The target was the Ubiquitin 3 binding protein But2 C-terminal domain-containing protein from Pleosporales: MRTFFIASLAFGISTTAKDLVERRLPSLIVPLSKYQADVPQNTQKKVYIDHNIFTEVSFDVPSNNATECKLGFYINTEPTRGAPWTIWGEAPYLFDVLRLRPIMNKDADTWNRHPEIDGWAATVEVSKSGDVNIFGGRLPCVKGEAAQFLLTPGSERDFGLNWFELKDPLHGITYEMYA

The starting binder was a nanobody, numbered sequentially along its chain: QVQLQESGGGLVQAGGSLTLSCAVSGLTSNTDTLGWFRQAPGKEREFVAAIRIHRAITYYTDSVKGRFTISRDNAKNTVFLQMNSLKPEDTAVYYCAARDLASGSSSNPQETYSYWGQGTQVTVSS

Folding the sequences together gives this model.
Amino acid sequence: MRTFFIASLAFGISTTAKDLVERRLPSLIVPLSKYQADVPQNTQKKVYIDHNIFTEVSFDVPSNNATECKLGFYINTEPTRGAPWTIWGEAPYLFDVLRLRPIMNKDADTWNRHPEIDGWAATVEVSKSGDVNIFGGRLPCVKGEAAQFLLTPGSERDFGLNWFELKDPLHGITYEMYA
Amino acid sequence: QVQLQESGGGLVQAGGSLTLSCAVSGLTSNTDTLGWFRQAPGKEREFVAAIRIHRAITYYTDSVKGRFTISRDNAKNTVFLQMNSLKPEDTAVYYCAARDLASGSSSNPQETYSYWGQGTQVTVSS
């Protein structure tokens, strides 16, 4: 039986106009440092990414009626309310968001021992002016569970970036749910 | 374990074209980049081109920009190097290579690649 989907070919009109129902910031931010490769760092307030420091992030995903979930990334450049963030080194400034098996342990995870990487979720491009492009980023809605990721360099160039996770003004990586 | 096998090398006239293939097996979620290097007689191995596995972002050494194209067929786990407008200076053994995300950065890109194929000879006659 053939199904005809008018909505799938709508002329710029979305048949599934979804609204944001939830935006979560990471509940855990755990650096994995090559400089202290066997020392757990615990959860921190700042995300670091370079070739010697990866960062694990965990989101507590609520149960709700969402049908679409995705990653967000925001850089607030407002001069009077800007969050601290730094980009250094050679362009392009890219980071990968890799899915982890959701067994992060802030008291035990290290560079040499952390949860297995389970796939790729997104690649994020950031400019020194704070422009953001996200490639991929569509996620399974893992309602009532943790969604956990490893943030790693998305380029072999020598570079790094760091930022604080802030809700207001919005700044950093988010887990977003739409219905 | 990552294994790489090159093919498609041969003899070609200057100005001609050639496509190299690299069959890739054993990729892990830790592998982030696939690349091509070359080594001419009496010279050090040099970077030619690379492609990111998760996002098809490509990089080229200056001497091949506009002439060479790296691409990947995800369904067949194959990496290609399309070489156009070949010059005698392109004569070398060409190697396929793979990079792990933990390899770091270096001014010498070959130092960050952990897995290498056996190479395929490309000879460009004048």
């Amino acid at each position: 039986m053939r199904t005809f989907f008018i909505a799938s070919l709508a002329f710029g009109i979305s048949t599934t106009a979804k609204d944001l129902v939830e935006r979560r910031l990471p509940s855990l931010i755990v650096p994995l440092s090559k400089y202290q490769a066997d020392v757990p760092q615990n959860t921190q307030k700042k995300v670091y990414i370079d070739h010697n420091i990866f960062t694990e992030v965990s989101f507590d995903v609520p149960s709700n009626n969402a049908t679409e979930c995705k990653l967000g990334f925001y850089i607030n450049t407002e001069p009077t309310r800007g969050a601290p963030w730094t980009i250094w080194g050679e362009a392009p400034y890219l980071f990968d968001v890799l899915r982890l098996r959701p067994i992060m342990n802030k008291d035990a995870d290290t560079w040499n021992r952390h949860p297995e990487i389970d796939g790729w979720a997104a690649t994020v491009e950031v400019s020194k002016s704070g422009d953001v492009n996200i490639f991929g980023g569509r996620l399974p809605c893992v309602k009532g569970e943790a969604a956990q990721f490893l943030l790693t360099p998305g380029s072999e160039r020598d570079f790094g970036l760091n930022w604080f996770e802030l809700k207001d003004p919005l700044h950093g990586i988010t887990y977003e749910m739409y219905a | 374990q990552v294994q790489l096998q090159e093919s498609g090398g041969g003899l070609v006239q200057a100005g001609g074209s050639l496509t190299l293939s690299c069959a890739v097996s054993g990729l892990t979620s830790n592998t982030d980049t696939l690349g091509w290097f070359r080594q001419a007689p009496g010279k050090e191995r040099e970077f030619v081109a690379a492609i990111r596995i998760h996002r098809a972002i490509t990089y080229y050494t200056d001497s091949v920009k506009g002439r060479f194209t790296i691409s990947r067929d995800n369904a067949k786990n194959t990496v290609f190097l399309q070489m156009n407008s070949l010059k005698p200076e392109d004569t070398a053994v060409y190697y396929c290579a793979a990079r792990d995300l933990a390899s770091g950065s270096s001014s010498n890109p070959q130092e960050t690649y952990s897995y290498w194929g056996q190479g395929t000879q490309v000879t460009v006659s004048s």

All structures and outcomes here were predicted by computation and have not been tested experimentally.

The first step changed Y to I at position 113 of the binder, which seemed to leave predicted affinity far lower. Y113, in CDR3, had only grazed the target's E156, yet the variant could not be placed on the target with confidence. So slight a contact did not explain the loss, and the starting design remained the parent sequence.

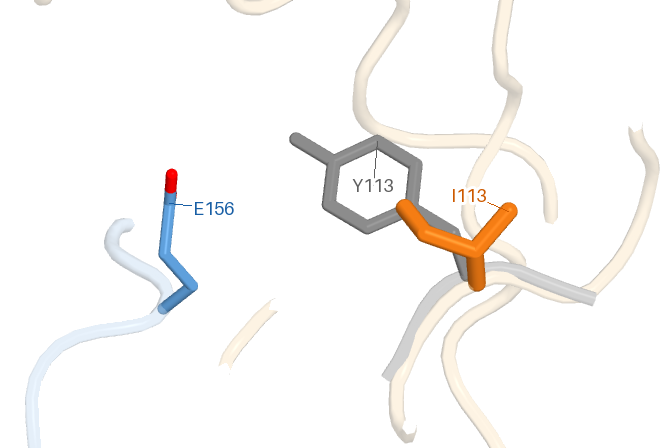
Y to I at position 113 on the parent's pose near target E156, with the old side chain gray, the new one orange and target residues blue. Throughout, dashed lines are the polar contacts of just the one model drawn; only those that persist from model to model count as bonds in the text.

Relative to the parent sequence, G to M at position 104 in CDR3 seemed to leave predicted complex formation about the same. The glycine had brushed target H51, and the methionine only brushed target F54, D96 and P153. The pose shifted, trading some packing contacts for others and bringing binder D32 near the like-charged target D96. These changes may have offset one another, and the substitution was not kept.

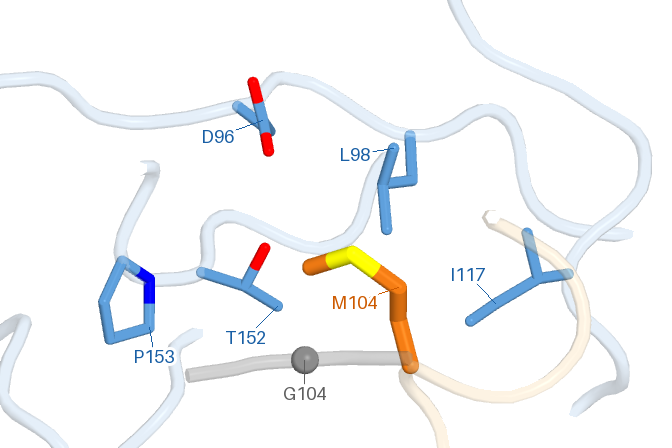
G to M at position 104 near target D96, L98 and P153, with the old binder laid onto the new pose.

The next step was N to R at position 30 in CDR1, and predicted affinity was greatly raised. The asparagine had made glancing contact with target I117, and the arginine made equally light contact with target H114. Binder T33 also came to pack against target E156, but these small changes did not account for so large a gain. R30 was carried forward.

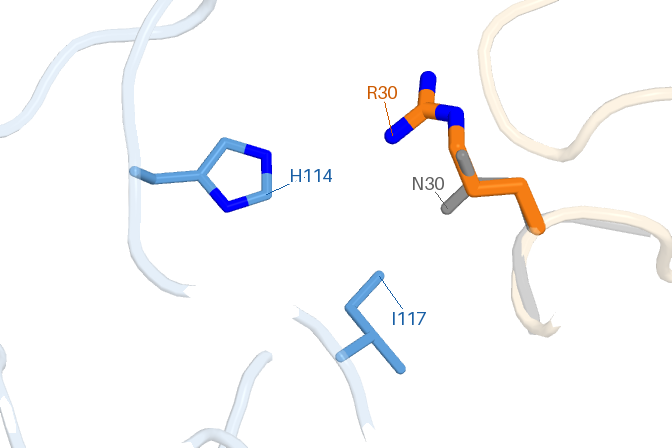
N to R at position 30, beside target H114 and I117.

Taken together, T to F at position 33, R to K at 52, Y to P at 59 and R to L at 99 were a large predicted setback. Binder R52, in CDR2, had formed a salt bridge with target D96 and hydrogen bonds to the backbone of P153 and G154, while binder T33 and R99 had contacted target E156. No reliable pose remained. Lysine offers fewer hydrogen bonds than arginine and proline can disrupt a strand, but no single cause could be isolated.

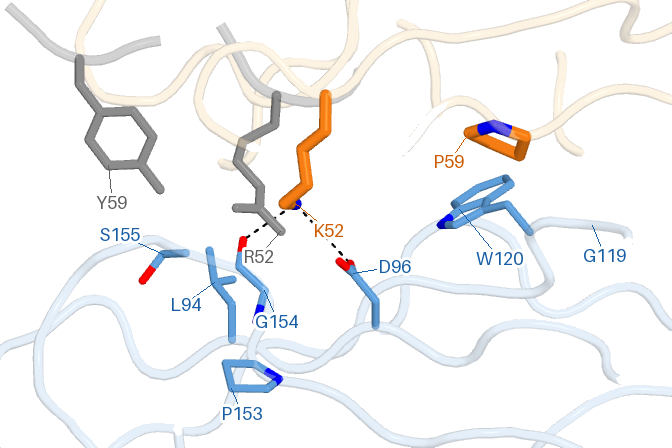
R to K at position 52 and Y to P at 59, near target D96, P153, G154 and S155.

For this binder, Y to L at position 59 in CDR2 was predicted to hinder binding. The tyrosine had lightly touched target P92, L94, G154 and S155, whereas the leucine made no lasting contact. Despite new contacts from CDR1, binder T33 lost target E156 and binder R52 lost its hydrogen bond to target P153. The ring may have helped seat its neighbors, and Y59 stayed.

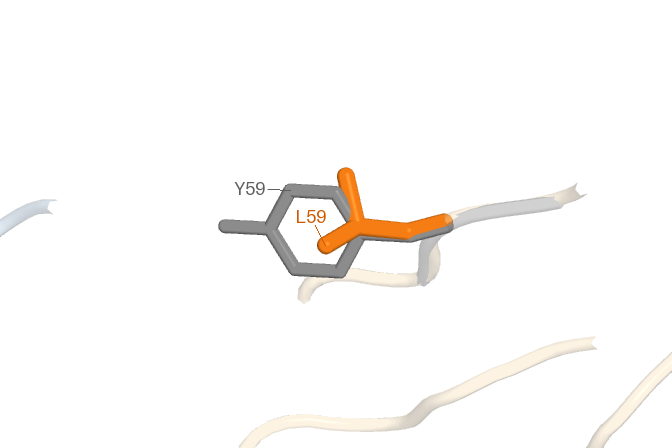
Y to L at position 59, with the old binder laid onto the new pose and no target residue close enough to draw.

With S to D at position 29, R to N at 52, R to A at 99 and L to F at 101, the complex was predicted to be far looser than with the parent sequence. Binder S29 had hydrogen-bonded to the backbone of target I117, and binder L101 had rested against target F54. The model found no dependable pose. Removing two arginines and adding an aspartate plausibly suited the target's acidic D96 and E156 poorly, though the substitutions were not tested separately.

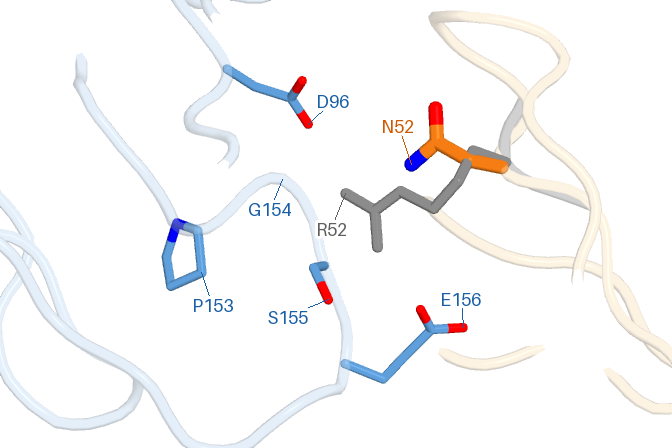
R to N at position 52 on the parent's pose, near target D96, P153, G154 and E156.

It would seem that Y to F at position 113 left predicted affinity much lower. The faint contact with target E156 disappeared, as did the contacts of binder T33 with E156 and the hydrogen bond from binder R52 to target P153. Phenylalanine lacks only the hydroxyl, which isoleucine had also lacked, so that group may have helped organize the binder's loops. Y113 was retained.

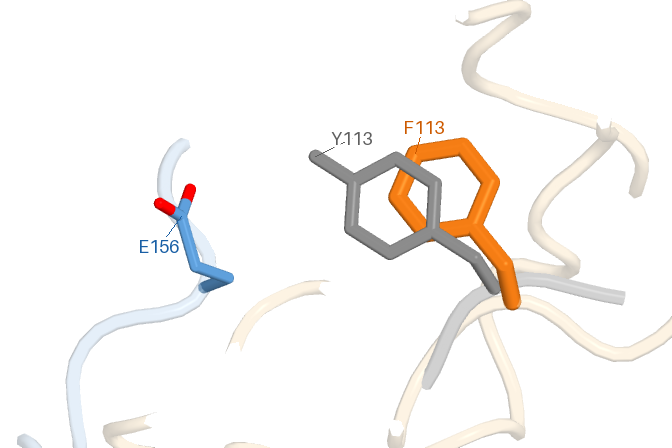
Y to F at position 113, near target E156.

Compared with the parent sequence, R to S at position 52 appeared to disfavor complex formation in the model. The serine held none of the arginine's contacts with target D96, P153 and G154, presumably being too short and uncharged. The pose moved and binder R55 took over the salt bridge to D96, but this apparently did not make up the loss, and R52 stayed.

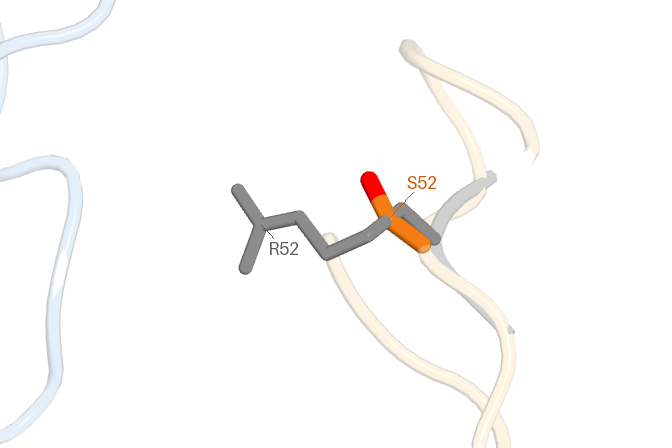
R to S at position 52, with the old binder laid onto the new pose and no target residue within drawing range.

The following step was L to V at position 101 in CDR3, and predicted affinity was lowered. The leucine had packed against target F54, whereas the valine lay against target T152. Valine is one carbon shorter and probably could not reach the aromatic ring as well. Binder S29 gained a hydrogen bond to the backbone of target G119, but L101 was kept.

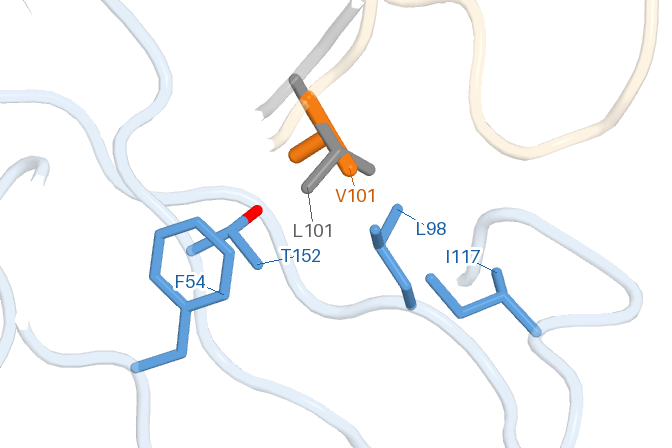
L to V at position 101, among target F54, L98, I117 and T152.

In summary, A to F at position 102 in CDR3 was a predicted improvement. The alanine had offered a backbone hydrogen bond to target K34. The phenylalanine packed against target F54, W111, H114, I117 and L150, and its backbone bonded to W111. Filling this largely hydrophobic, aromatic patch probably drove the gain. The pose also shifted, with binder Y59 engaging target E156 and binder S105 leaving target H51 and D158. This variant became the parent sequence.

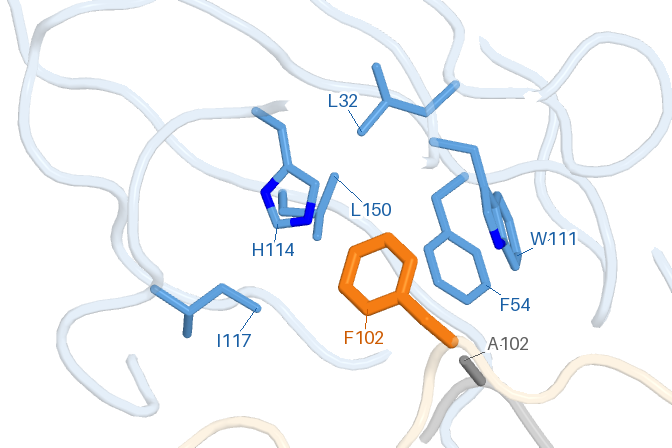
A to F at position 102, among target F54, W111, H114, I117 and L150.

The combination of R to L at position 52, L to I at 101, F to N at 102 and S to Y at 103 was predicted to hinder binding severely. In the parent sequence, binder R52 had formed salt bridges with both D96 and E156 of the target, and binder S103 had made a backbone hydrogen bond to target K34. No convincing complex emerged. Losing both the charge at 52 and the ring at 102 was a likely, though unproven, cause.

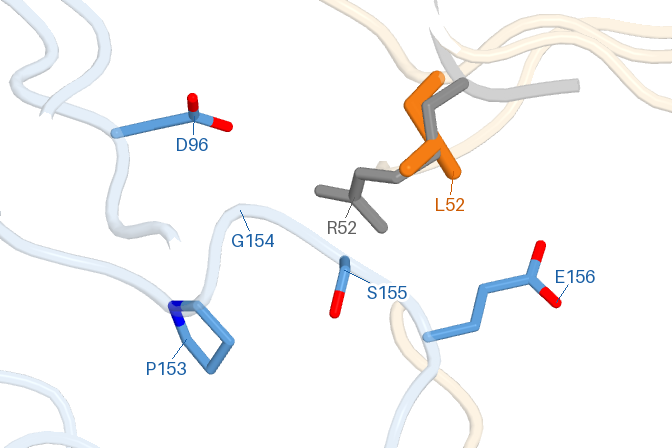
R to L at position 52, near target D96, P153, G154 and E156.

The binder bearing R to W at position 55, Y to R at 59, L to W at 101 and S to T at 105 was expected to form a much looser complex. Binder R55 had lain against target T123 and F135, binder Y59 had hydrogen-bonded to target S155 and E156, and binder S105 to target N52. The variant had no trustworthy pose. Tryptophan may have been too bulky beside target F54 and T152, but any of the substitutions could have contributed.

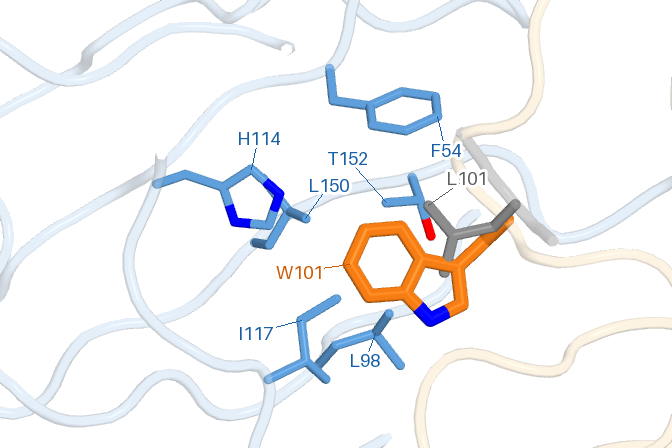
L to W at position 101 on the parent's pose, among target F54, L98, L150 and T152.

Changing F to L at position 102 seemed to leave predicted affinity lower. The leucine still touched target F54 and W111 but lost H114, I117, L150 and the backbone hydrogen bond. Binder R30 also lost a hydrogen bond to target H114. Together with the alanine result, this suggested that the patch favored a large ring over a smaller nonpolar group, and F102 stayed.

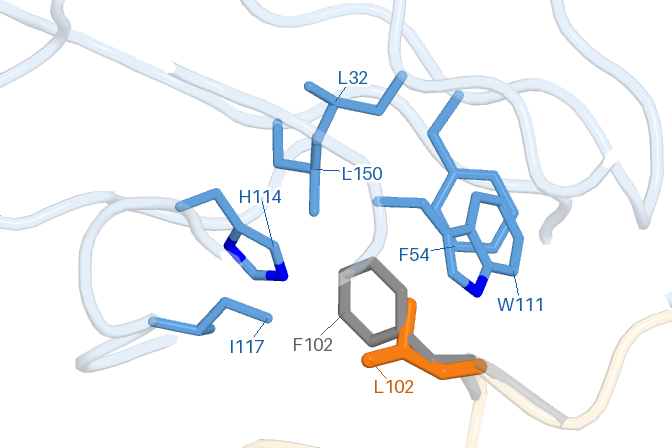
F to L at position 102, among target F54, W111, H114, I117 and L150.

Relative to the parent sequence, R to Y at position 52 was predicted to disfavor complex formation. The tyrosine hydrogen-bonded to target D96 and packed against G154 and S155, but the salt bridges and the bonds to the target backbone were gone. As with serine, a neutral hydroxyl appeared to be a poor replacement for arginine's charged, branched tip. R52 was kept.

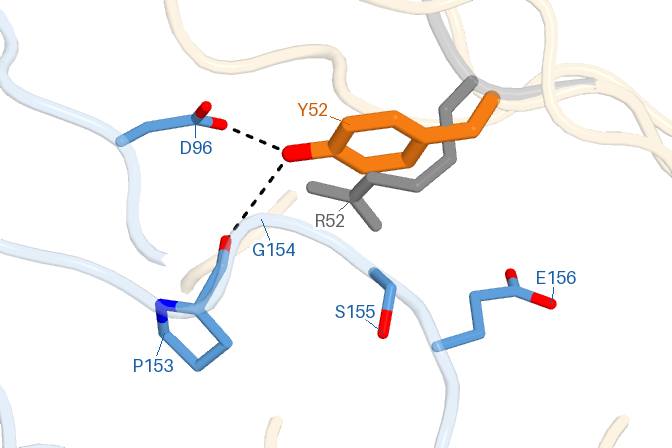
R to Y at position 52, near target D96, G154, S155 and E156.

Next came G to R at position 104, and computed affinity was lowered. The glycine had skimmed target K34, H51, N52 and W111. The arginine hydrogen-bonded to the backbone of target P153, but the pose shifted, binder R52 lost its own bond to P153, and binder T33 lost target E156. Since methionine had been tolerated in an earlier parent sequence, competition with R52 seemed a likelier cause than size alone. G104 stayed.

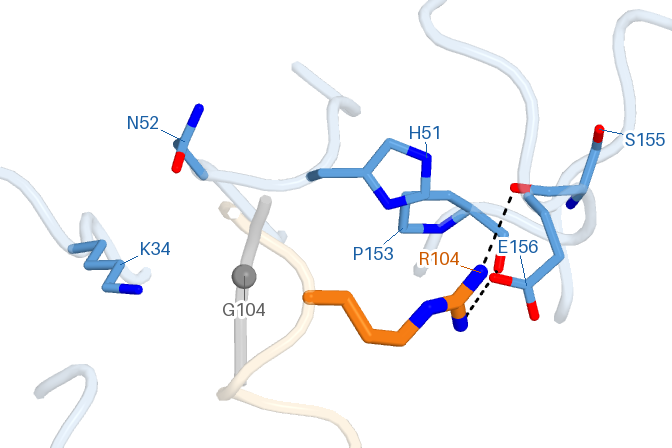
G to R at position 104, near target K34, H51, N52 and P153.

Taken together, T to N at position 28, T to A at 33, H to Y at 54 and S to F at 105 were a predicted improvement. Binder position 28 made no stable contact either way, and A33 gave up the hydrogen bond to target E156. Binder H54 had rested on target W120, whereas Y54 packed against target L98, I117 and G119. Binder F105 lost the serine's side-chain bond to target N52, kept the backbone one, and packed against target H51 and D158. The larger rings may have covered more surface in the shifted pose, though neither was tested alone. All four substitutions were carried forward.

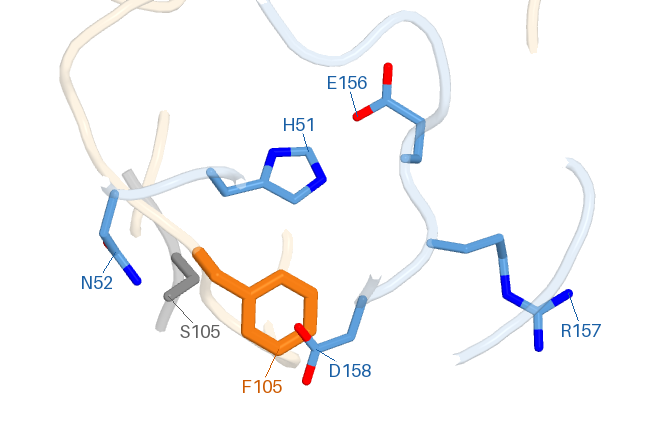
S to F at position 105, near target H51, N52 and D158.

For this binder, R to K at position 55, Y to V at 59, R to N at 99 and F to D at 102 were together predicted to hinder binding greatly. Binder R55 and R99 had formed salt bridges with target D96 and E156, respectively, and binder Y59 had packed against E156. The variant could not be confidently placed. Aspartate was probably ill suited to the aromatic patch around target F54 and W111, but its effect could not be separated from the rest.

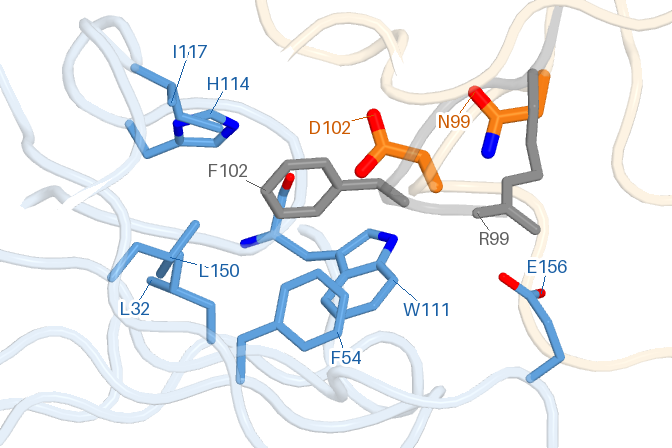
F to D at position 102 and R to N at 99 on the parent's pose, near target F54, W111, H114 and E156.

The best design combined N28, R30, A33, Y54, F102 and F105, had a confidently modelled interface, and was predicted to bind far better than the start: QVQLQESGGGLVQAGGSLTLSCAVSGLNSRTDALGWFRQAPGKEREFVAAIRIYRAITYYTDSVKGRFTISRDNAKNTVFLQMNSLKPEDTAVYYCAARDLFSGFSSNPQETYSYWGQGTQVTVSS

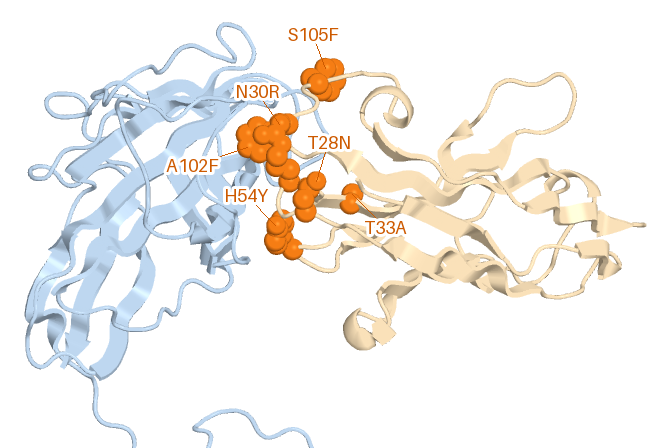
The final complex, with the target pale blue, the binder pale orange and side chains that differ from the start as orange spheres.

Overall, the predictions favored positive charge facing the target's D96 and E156. Arginine at binder position 52 had the clearest support, and R55 and R99 added salt bridges in the final model. They also favored nonpolar packing around target F54 and W111, with phenylalanine at binder position 102 and leucine at 101. Arginine was favored at binder position 30, beside target H114, as were tyrosines at 59 and 113, although Y113 made little direct contact. Aromatic side chains at binder positions 54 and 105 were supported only as part of a combined step. The predictions argued against neutral residues at binder position 52, smaller side chains at 101 or 102, arginine at 104, and replacing the tyrosine at 59 or 113.